Redesigning a minibinder against an Elstera antidote protein

The binder covered a mostly helical surface on the addiction module antidote protein from Elstera. Small and hydrophobic residues formed the middle of this patch, with glutamates along one edge and arginines and a lysine along another.

Target sequence: MTAPYDPADYLTTPGRIQALLEVSFEEEDAETNGYLVVGALNAIVRKRGVAEVAAAAGLNPTGLYKMLSPGRQPSIATVLRVMRALGYRLAPIRLGEAEDGAEHSQSDNDG

Starting binder sequence: QTIEELREKAEEVAEKEDPEEILEEIEEILEELEDIVEKEVKKDKKNKKAKKKLAKVKALIELVKDYKEEKAGPEEMLSNAQFVLRLAMYILNN

Folding the sequences together gives this model.
Amino acid sequence: MTAPYDPADYLTTPGRIQALLEVSFEEEDAETNGYLVVGALNAIVRKRGVAEVAAAAGLNPTGLYKMLSPGRQPSIATVLRVMRALGYRLAPIRLGEAEDGAEHSQSDNDG
Amino acid sequence: QTIEELREKAEEVAEKEDPEEILEEIEEILEELEDIVEKEVKKDKKNKKAKKKLAKVKALIELVKDYKEEKAGPEEMLSNAQFVLRLAMYILNN
Repeated sequence: MTAPYDPADYLTTPGRIQALLEVSFEEEDAETNGYLVVGALNAIVRKRGVAEVAAAAGLNPTGLYKMLSPGRQPSIATVLRVMRALGYRLAPIRLGEAEDGAEHSQSDNDG
Repeated sequence: QTIEELREKAEEVAEKEDPEEILEEIEEILEELEDIVEKEVKKDKKNKKAKKKLAKVKALIELVKDYKEEKAGPEEMLSNAQFVLRLAMYILNN
């Protein structure tokens, strides 16, 4: 009776983090100056716990909190440390190709 | 209650300056969008794009609720509201 697909599969902490990062990176462009990615990192780090993420990133908690404040542009080194602490490695995607490289099918078309 | 109607509502919200009003209205928009996308997922369980969109919408709804409960000062609250609104508009357009 119950379909195998369940919306709750997208409510896990890793799935929520993934979704927020995806939408923020996708919308980020030259006019947003990194503010969307920083906004996403700020929200995620505050939810996970600033102390926990700071320890994993090799940063002190006060410094991490300030670096991710609205309007700030943290260094690329800070972004990489925080992304690694969250379990992510950044990689380039060539513009005009499939997102994430997973699906080139008819449903992953972007303009 | 179509995607286009939600887009128009979001554009109207973008002109507001009261962060509490922005958060309330964008939450309503996201909840309606969530319902639309949930139906799309149920109709085609192999639609990975709809599944990803649903996850994004759910993440933003949770974020809006967190922002509404924060005791941020008015400037930070407005920044948070505008951040989530910008992402919601992206989802509505894609």

All structures and binding effects described here were computed, not measured.

The 94-residue binder met the target mainly through its third and fourth helices. Each candidate carried one or two substitutions in the binder and was compared with the working design, the best sequence up to that point.

The first candidate, V41I, enlarged a second-helix valine that had no stable contact with the target. Predicted binding was essentially unchanged. The isoleucine also stayed out of the interface, and it was not kept.

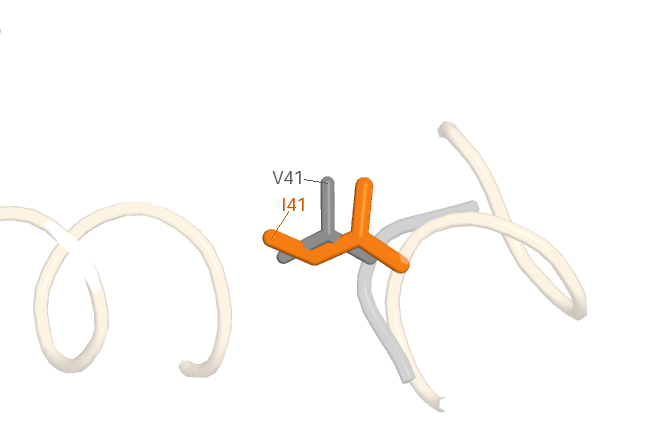
V41I is shown with no target residue near enough to draw; close-ups use gray for the old side chain, orange for the new and blue for the target. Only one of the repeated predictions is pictured each time, with dashes for its possible hydrogen bonds; the text goes by what most predictions agree on, which may be fewer bonds.

F83L replaced a fourth-helix ring that rested on target L36, G39 and A40. The score was about level, so F83 stayed. Leucine lost A40 but still covered L36 and G39, apparently enough for this nonpolar spot.

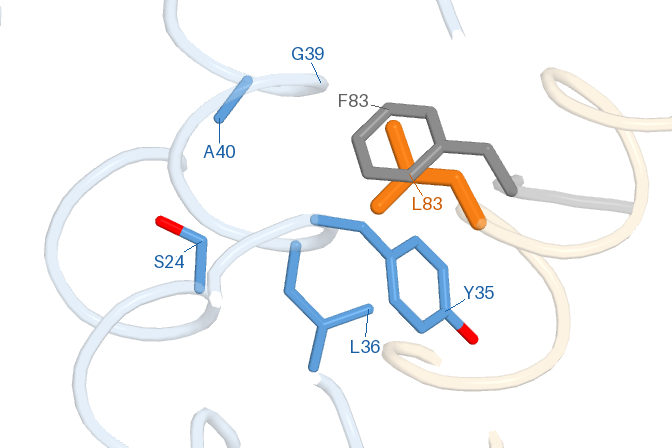
F83L is shown with target Y35, L36, G39 and A40.

K56Y changed a third-helix lysine that lay against target A19 and V23 and formed a salt bridge with E26. It was predicted to strengthen binding and became the working design. Tyrosine kept the nonpolar contacts while packing against and hydrogen-bonding to target E22 and E26. Binder K52 took over the salt bridge, and binder L87 reached target E27. A broad ring with a polar tip probably suited this boundary between hydrophobic and acidic surface.

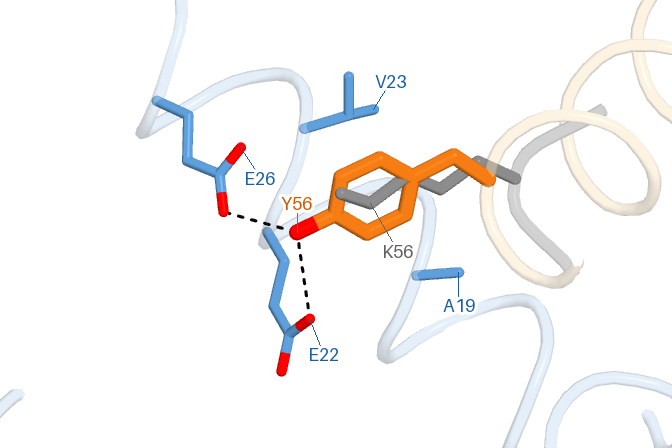
K56Y is shown with target A19, E22, V23 and E26.

E70R and F83K came together, altering a loop glutamate paired with target R46 and the ring over target L36, G39 and A40. This candidate was far inferior by the score, and no reliable bound arrangement emerged. Repulsion from R46 or burial of the lysine's charge could each have been responsible.

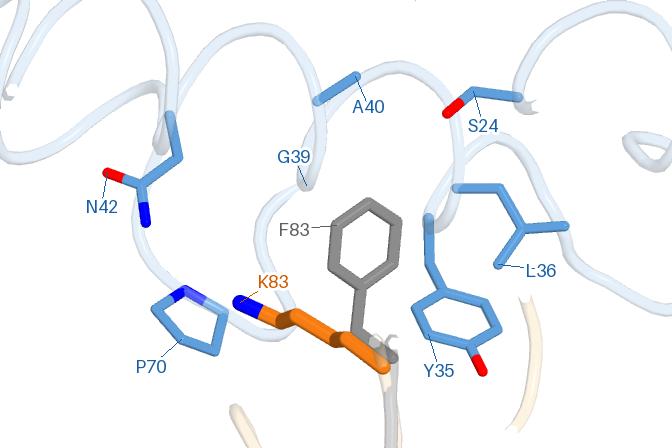
F83K is overlaid on the earlier complex near target L36, G39 and A40.

L87F and Y90W enlarged fourth-helix residues that both touched target V23 and E27, with Y90 also hydrogen-bonding to E26. The pair was expected to hurt badly. The binder could not be placed with confidence, so crowding around V23 was only a possible explanation.

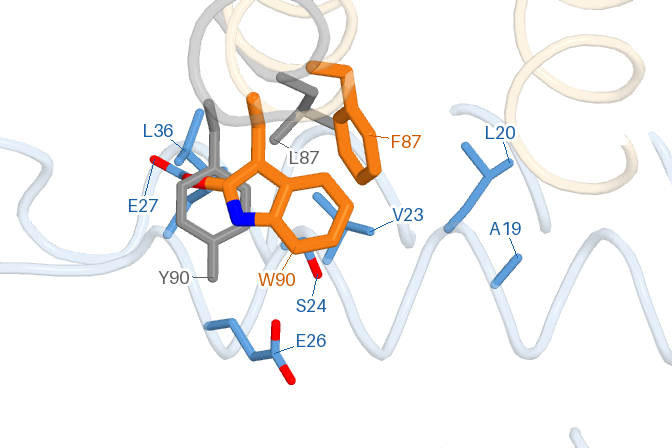
L87F and Y90W are shown with target V23, E26 and E27.

A55S added a hydroxyl to a third-helix alanine that only grazed target A19. It was expected to make little difference and was set aside. Serine remained just as peripheral, although binder Y56 lost its hydrogen bond to target E22 and binder L87 lost contact with E27.

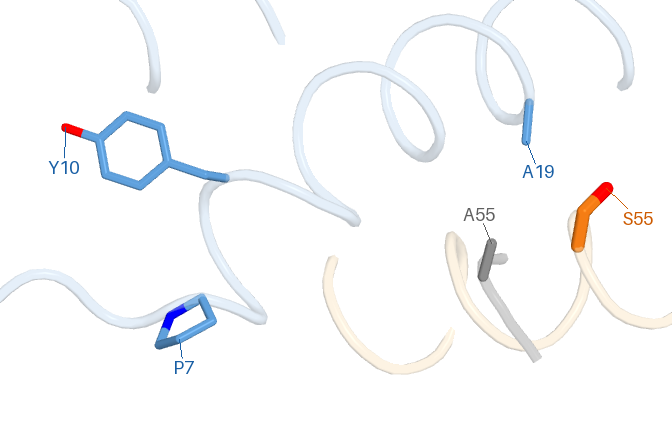
A55S is shown with target P7, Y10 and A19.

K52E and D66E changed third-helix residues that formed salt bridges with target E26 and K47, respectively. Together they were predicted to weaken binding greatly, leaving no dependable model of the complex. Placing a negative charge beside E26 seemed the likelier cause, but the effects were not separated.

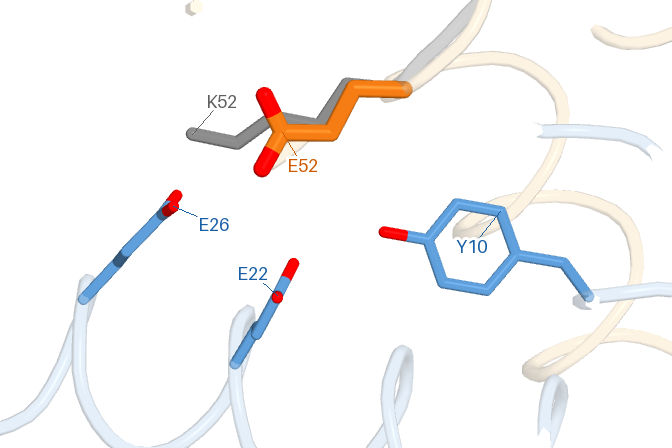
K52E is overlaid on the earlier complex near target Y10, E22 and E26.

Y90Q removed the ring that lay across target V23, E26 and E27 and hydrogen-bonded to E26. The substitution was expected to reduce affinity sharply. The binder shifted, glutamine met target T32 and L36 instead, and binder Y56 lost its hydrogen bonds. Y90 had probably helped hold the helices in register.

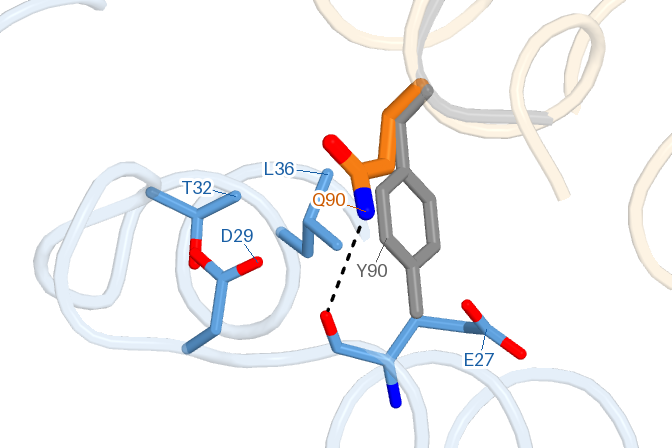
Y90Q is shown in an overlay with target E27, T32 and L36.

Y56N put a short amide in place of the tyrosine spanning target A19, E22, V23 and E26. By the score, it was much inferior. Asparagine reached only V23, and a new salt bridge from binder K52 to target E22 evidently could not replace the lost packing and hydrogen bonds.

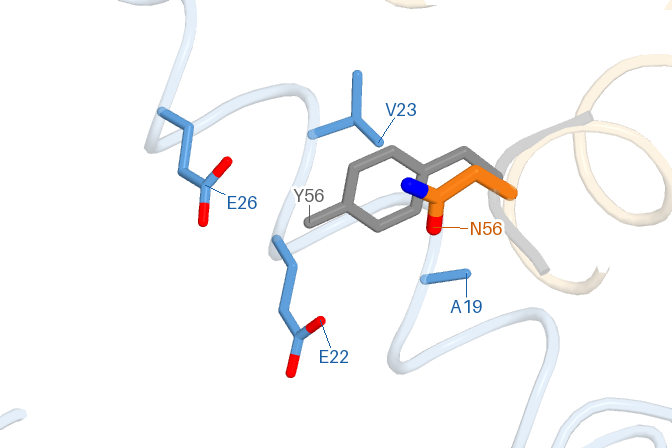
Y56N is shown with target A19, E22, V23 and E26.

R86F replaced a fourth-helix arginine that leaned on target L36 and paired with E27. It was predicted to weaken binding severely, and the binder's position became uncertain. Phenylalanine could offer nonpolar surface but no positive charge for E27, which may explain the loss.

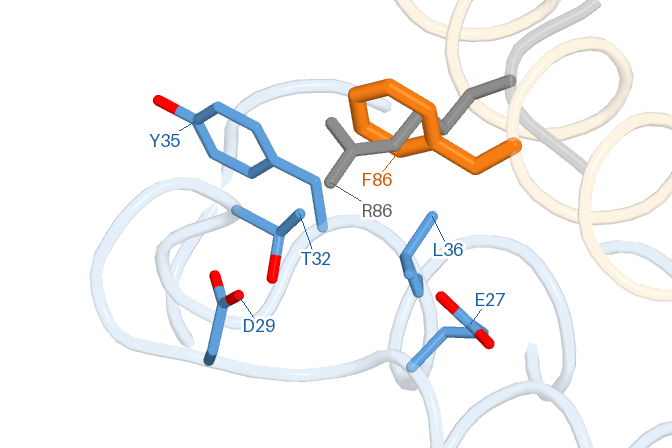
R86F is shown with target E27, Y35 and L36.

A59L and I91M altered a third-helix alanine against target R16 and a fourth-helix isoleucine against V23. The combination was expected to hurt greatly. Leucine reached target L20 and A43 in a shifted complex, methionine found no lasting partner, and binder Y56 lost its hydrogen bonds. Bulk at 59 may have displaced the binder, though I91M could also have contributed.

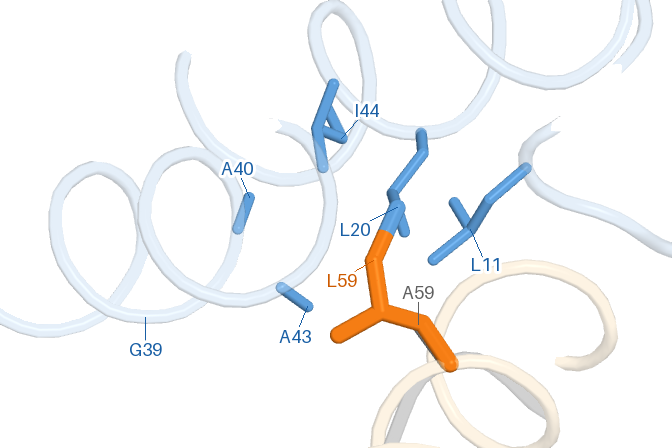
A59L is shown in an overlay with target L11, L20 and A43.

K52N and Y56W changed the lysine paired with target E26 and the tyrosine hydrogen-bonded to E22 and E26. This candidate was far inferior by the score and gave no trustworthy placement. The lost charge, the lost hydroxyl or the larger ring might each have mattered.

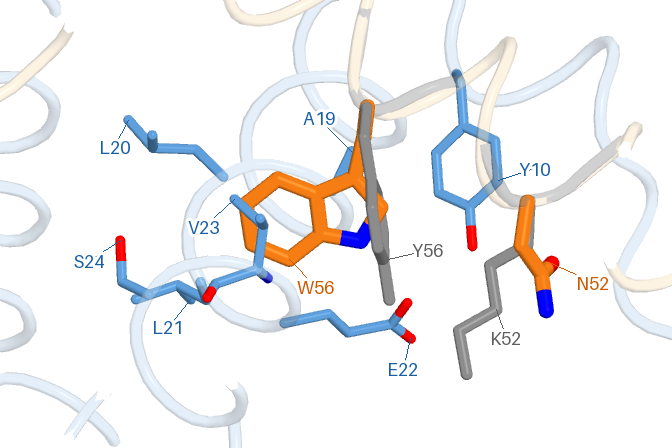
K52N and Y56W are overlaid on the earlier complex near target A19, E22 and V23.

K51L replaced a third-helix lysine that made no persistent target contact. It was expected to reduce affinity. Leucine made none either, so the contacts did not explain the result.

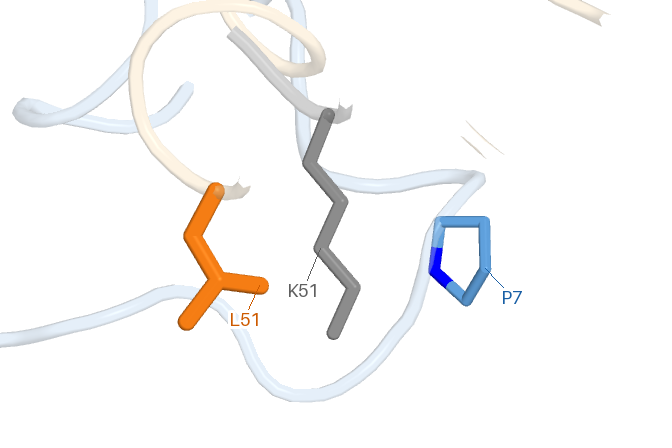
K51L is shown with target P7.

E70D and L87F shortened the loop glutamate paired with target R46 and enlarged the leucine against target V23 and E27. Binding was predicted to weaken greatly, and no convincing complex was found. Both candidates containing L87F had fared badly, which suggested crowding, but it was never tried alone, and aspartate might also have fallen short of R46.

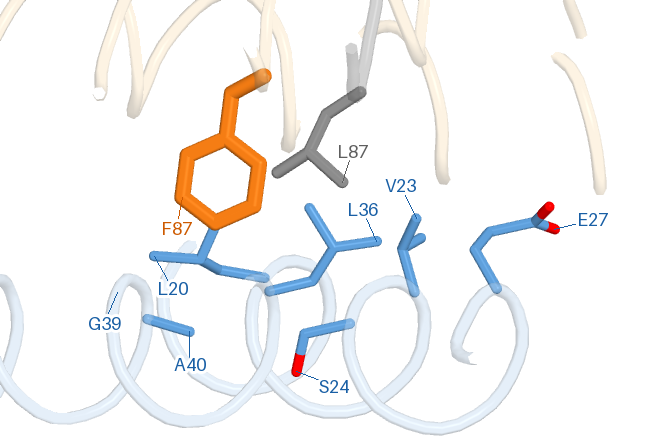
L87F is shown with target L20, V23, E27 and L36.

D66F exchanged the third-helix aspartate paired with target K47 for an aromatic ring. It was expected to enhance affinity and joined K56Y in the working design. Phenylalanine packed against target L11, A43, R46 and K47, and binder A59 gained contact with A19 and L20, although binder Y56 lost its hydrogen bond to target E22. A ring reaching L11 may have been worth more here than the charge pair.

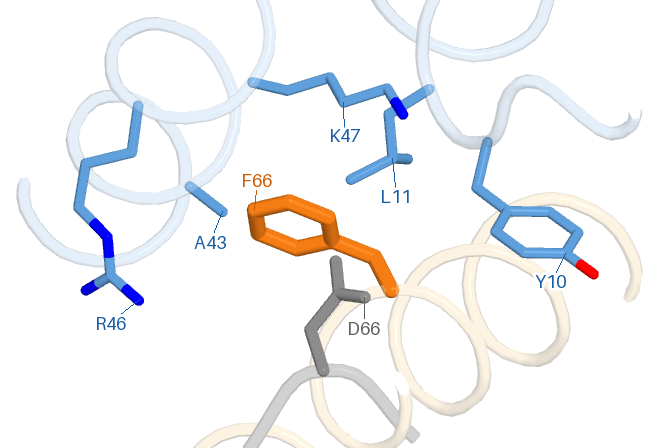
D66F is shown with target L11, A43, R46 and K47.

F66E put an acid in place of the ring lying on target L11, A43, R46 and K47. It was inferior by the score, so F66 stayed. Glutamate restored the salt bridge to K47 but lost the ring's other partners, and binder A59 no longer touched target A19 and L20. Charge pairing apparently could not make up for that packing.

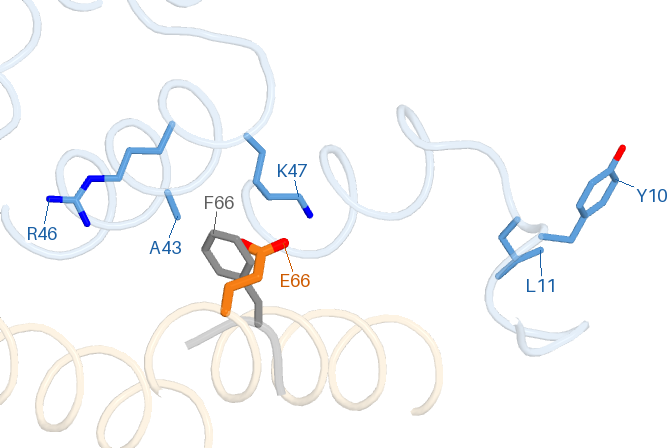
F66E is shown with target L11, A43, R46 and K47.

A55S and F66H changed the alanine that skimmed target A19 and the phenylalanine against L11, A43, R46 and K47. The pair was predicted to strengthen binding, and both were kept. Serine still only brushed A19, histidine touched just L11, and binder S79 regained a contact with target P70. These contacts did not readily explain the gain. A55S alone had been neutral in an earlier working design, hinting that the smaller, more polar ring suited this edge, but F66H was not tried by itself.

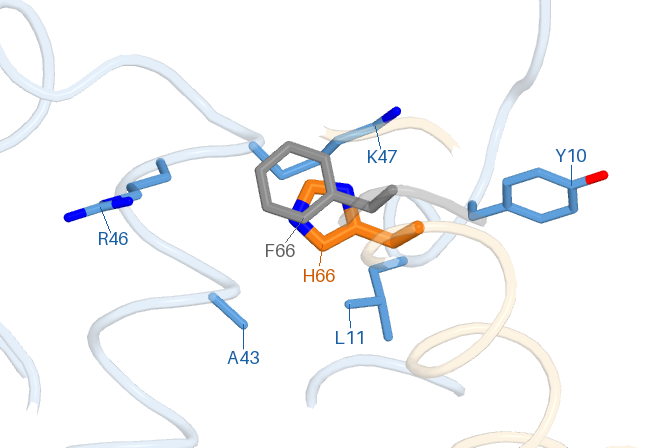
F66H is shown with target Y10, L11, R46 and K47.

That candidate was the best overall, differing from the start by A55S, K56Y and D66H. It was far superior to the starting design by the score, and its interface was predicted with confidence.

Final binder sequence: QTIEELREKAEEVAEKEDPEEILEEIEEILEELEDIVEKEVKKDKKNKKAKKKLSYVKALIELVKHYKEEKAGPEEMLSNAQFVLRLAMYILNN

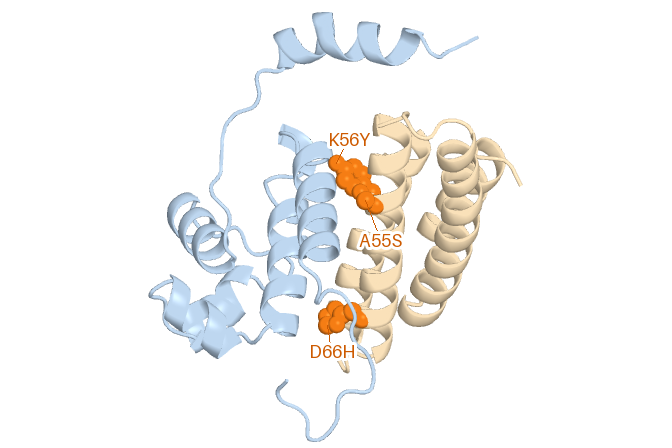
The final complex is shown with the target in pale blue, the binder in pale orange and the side chains that differ from the start as orange spheres.

Against this target, the predictions favored tyrosines at binder positions 56 and 90, where each ring covered target V23 and hydrogen-bonded to E26. They also favored keeping binder K52 and R86 opposite target E26 and E27. Position 66 did better with histidine or phenylalanine against target L11 than with an acid, while 83 accepted either phenylalanine or leucine over target L36 and G39. Binder E62, E70 and E76 paired with target R16 or R46 in the final model, though their individual contributions were not isolated.

The predictions argued against small amides at 56 or 90, and against hydrophobic replacements for R86 or even the noncontacting K51. With less certainty, because the substitutions came in pairs, they also disfavored reversed charges at 52 and 70, a charge at 83, and extra bulk beyond the final residues at 56, 59, 87 and 90.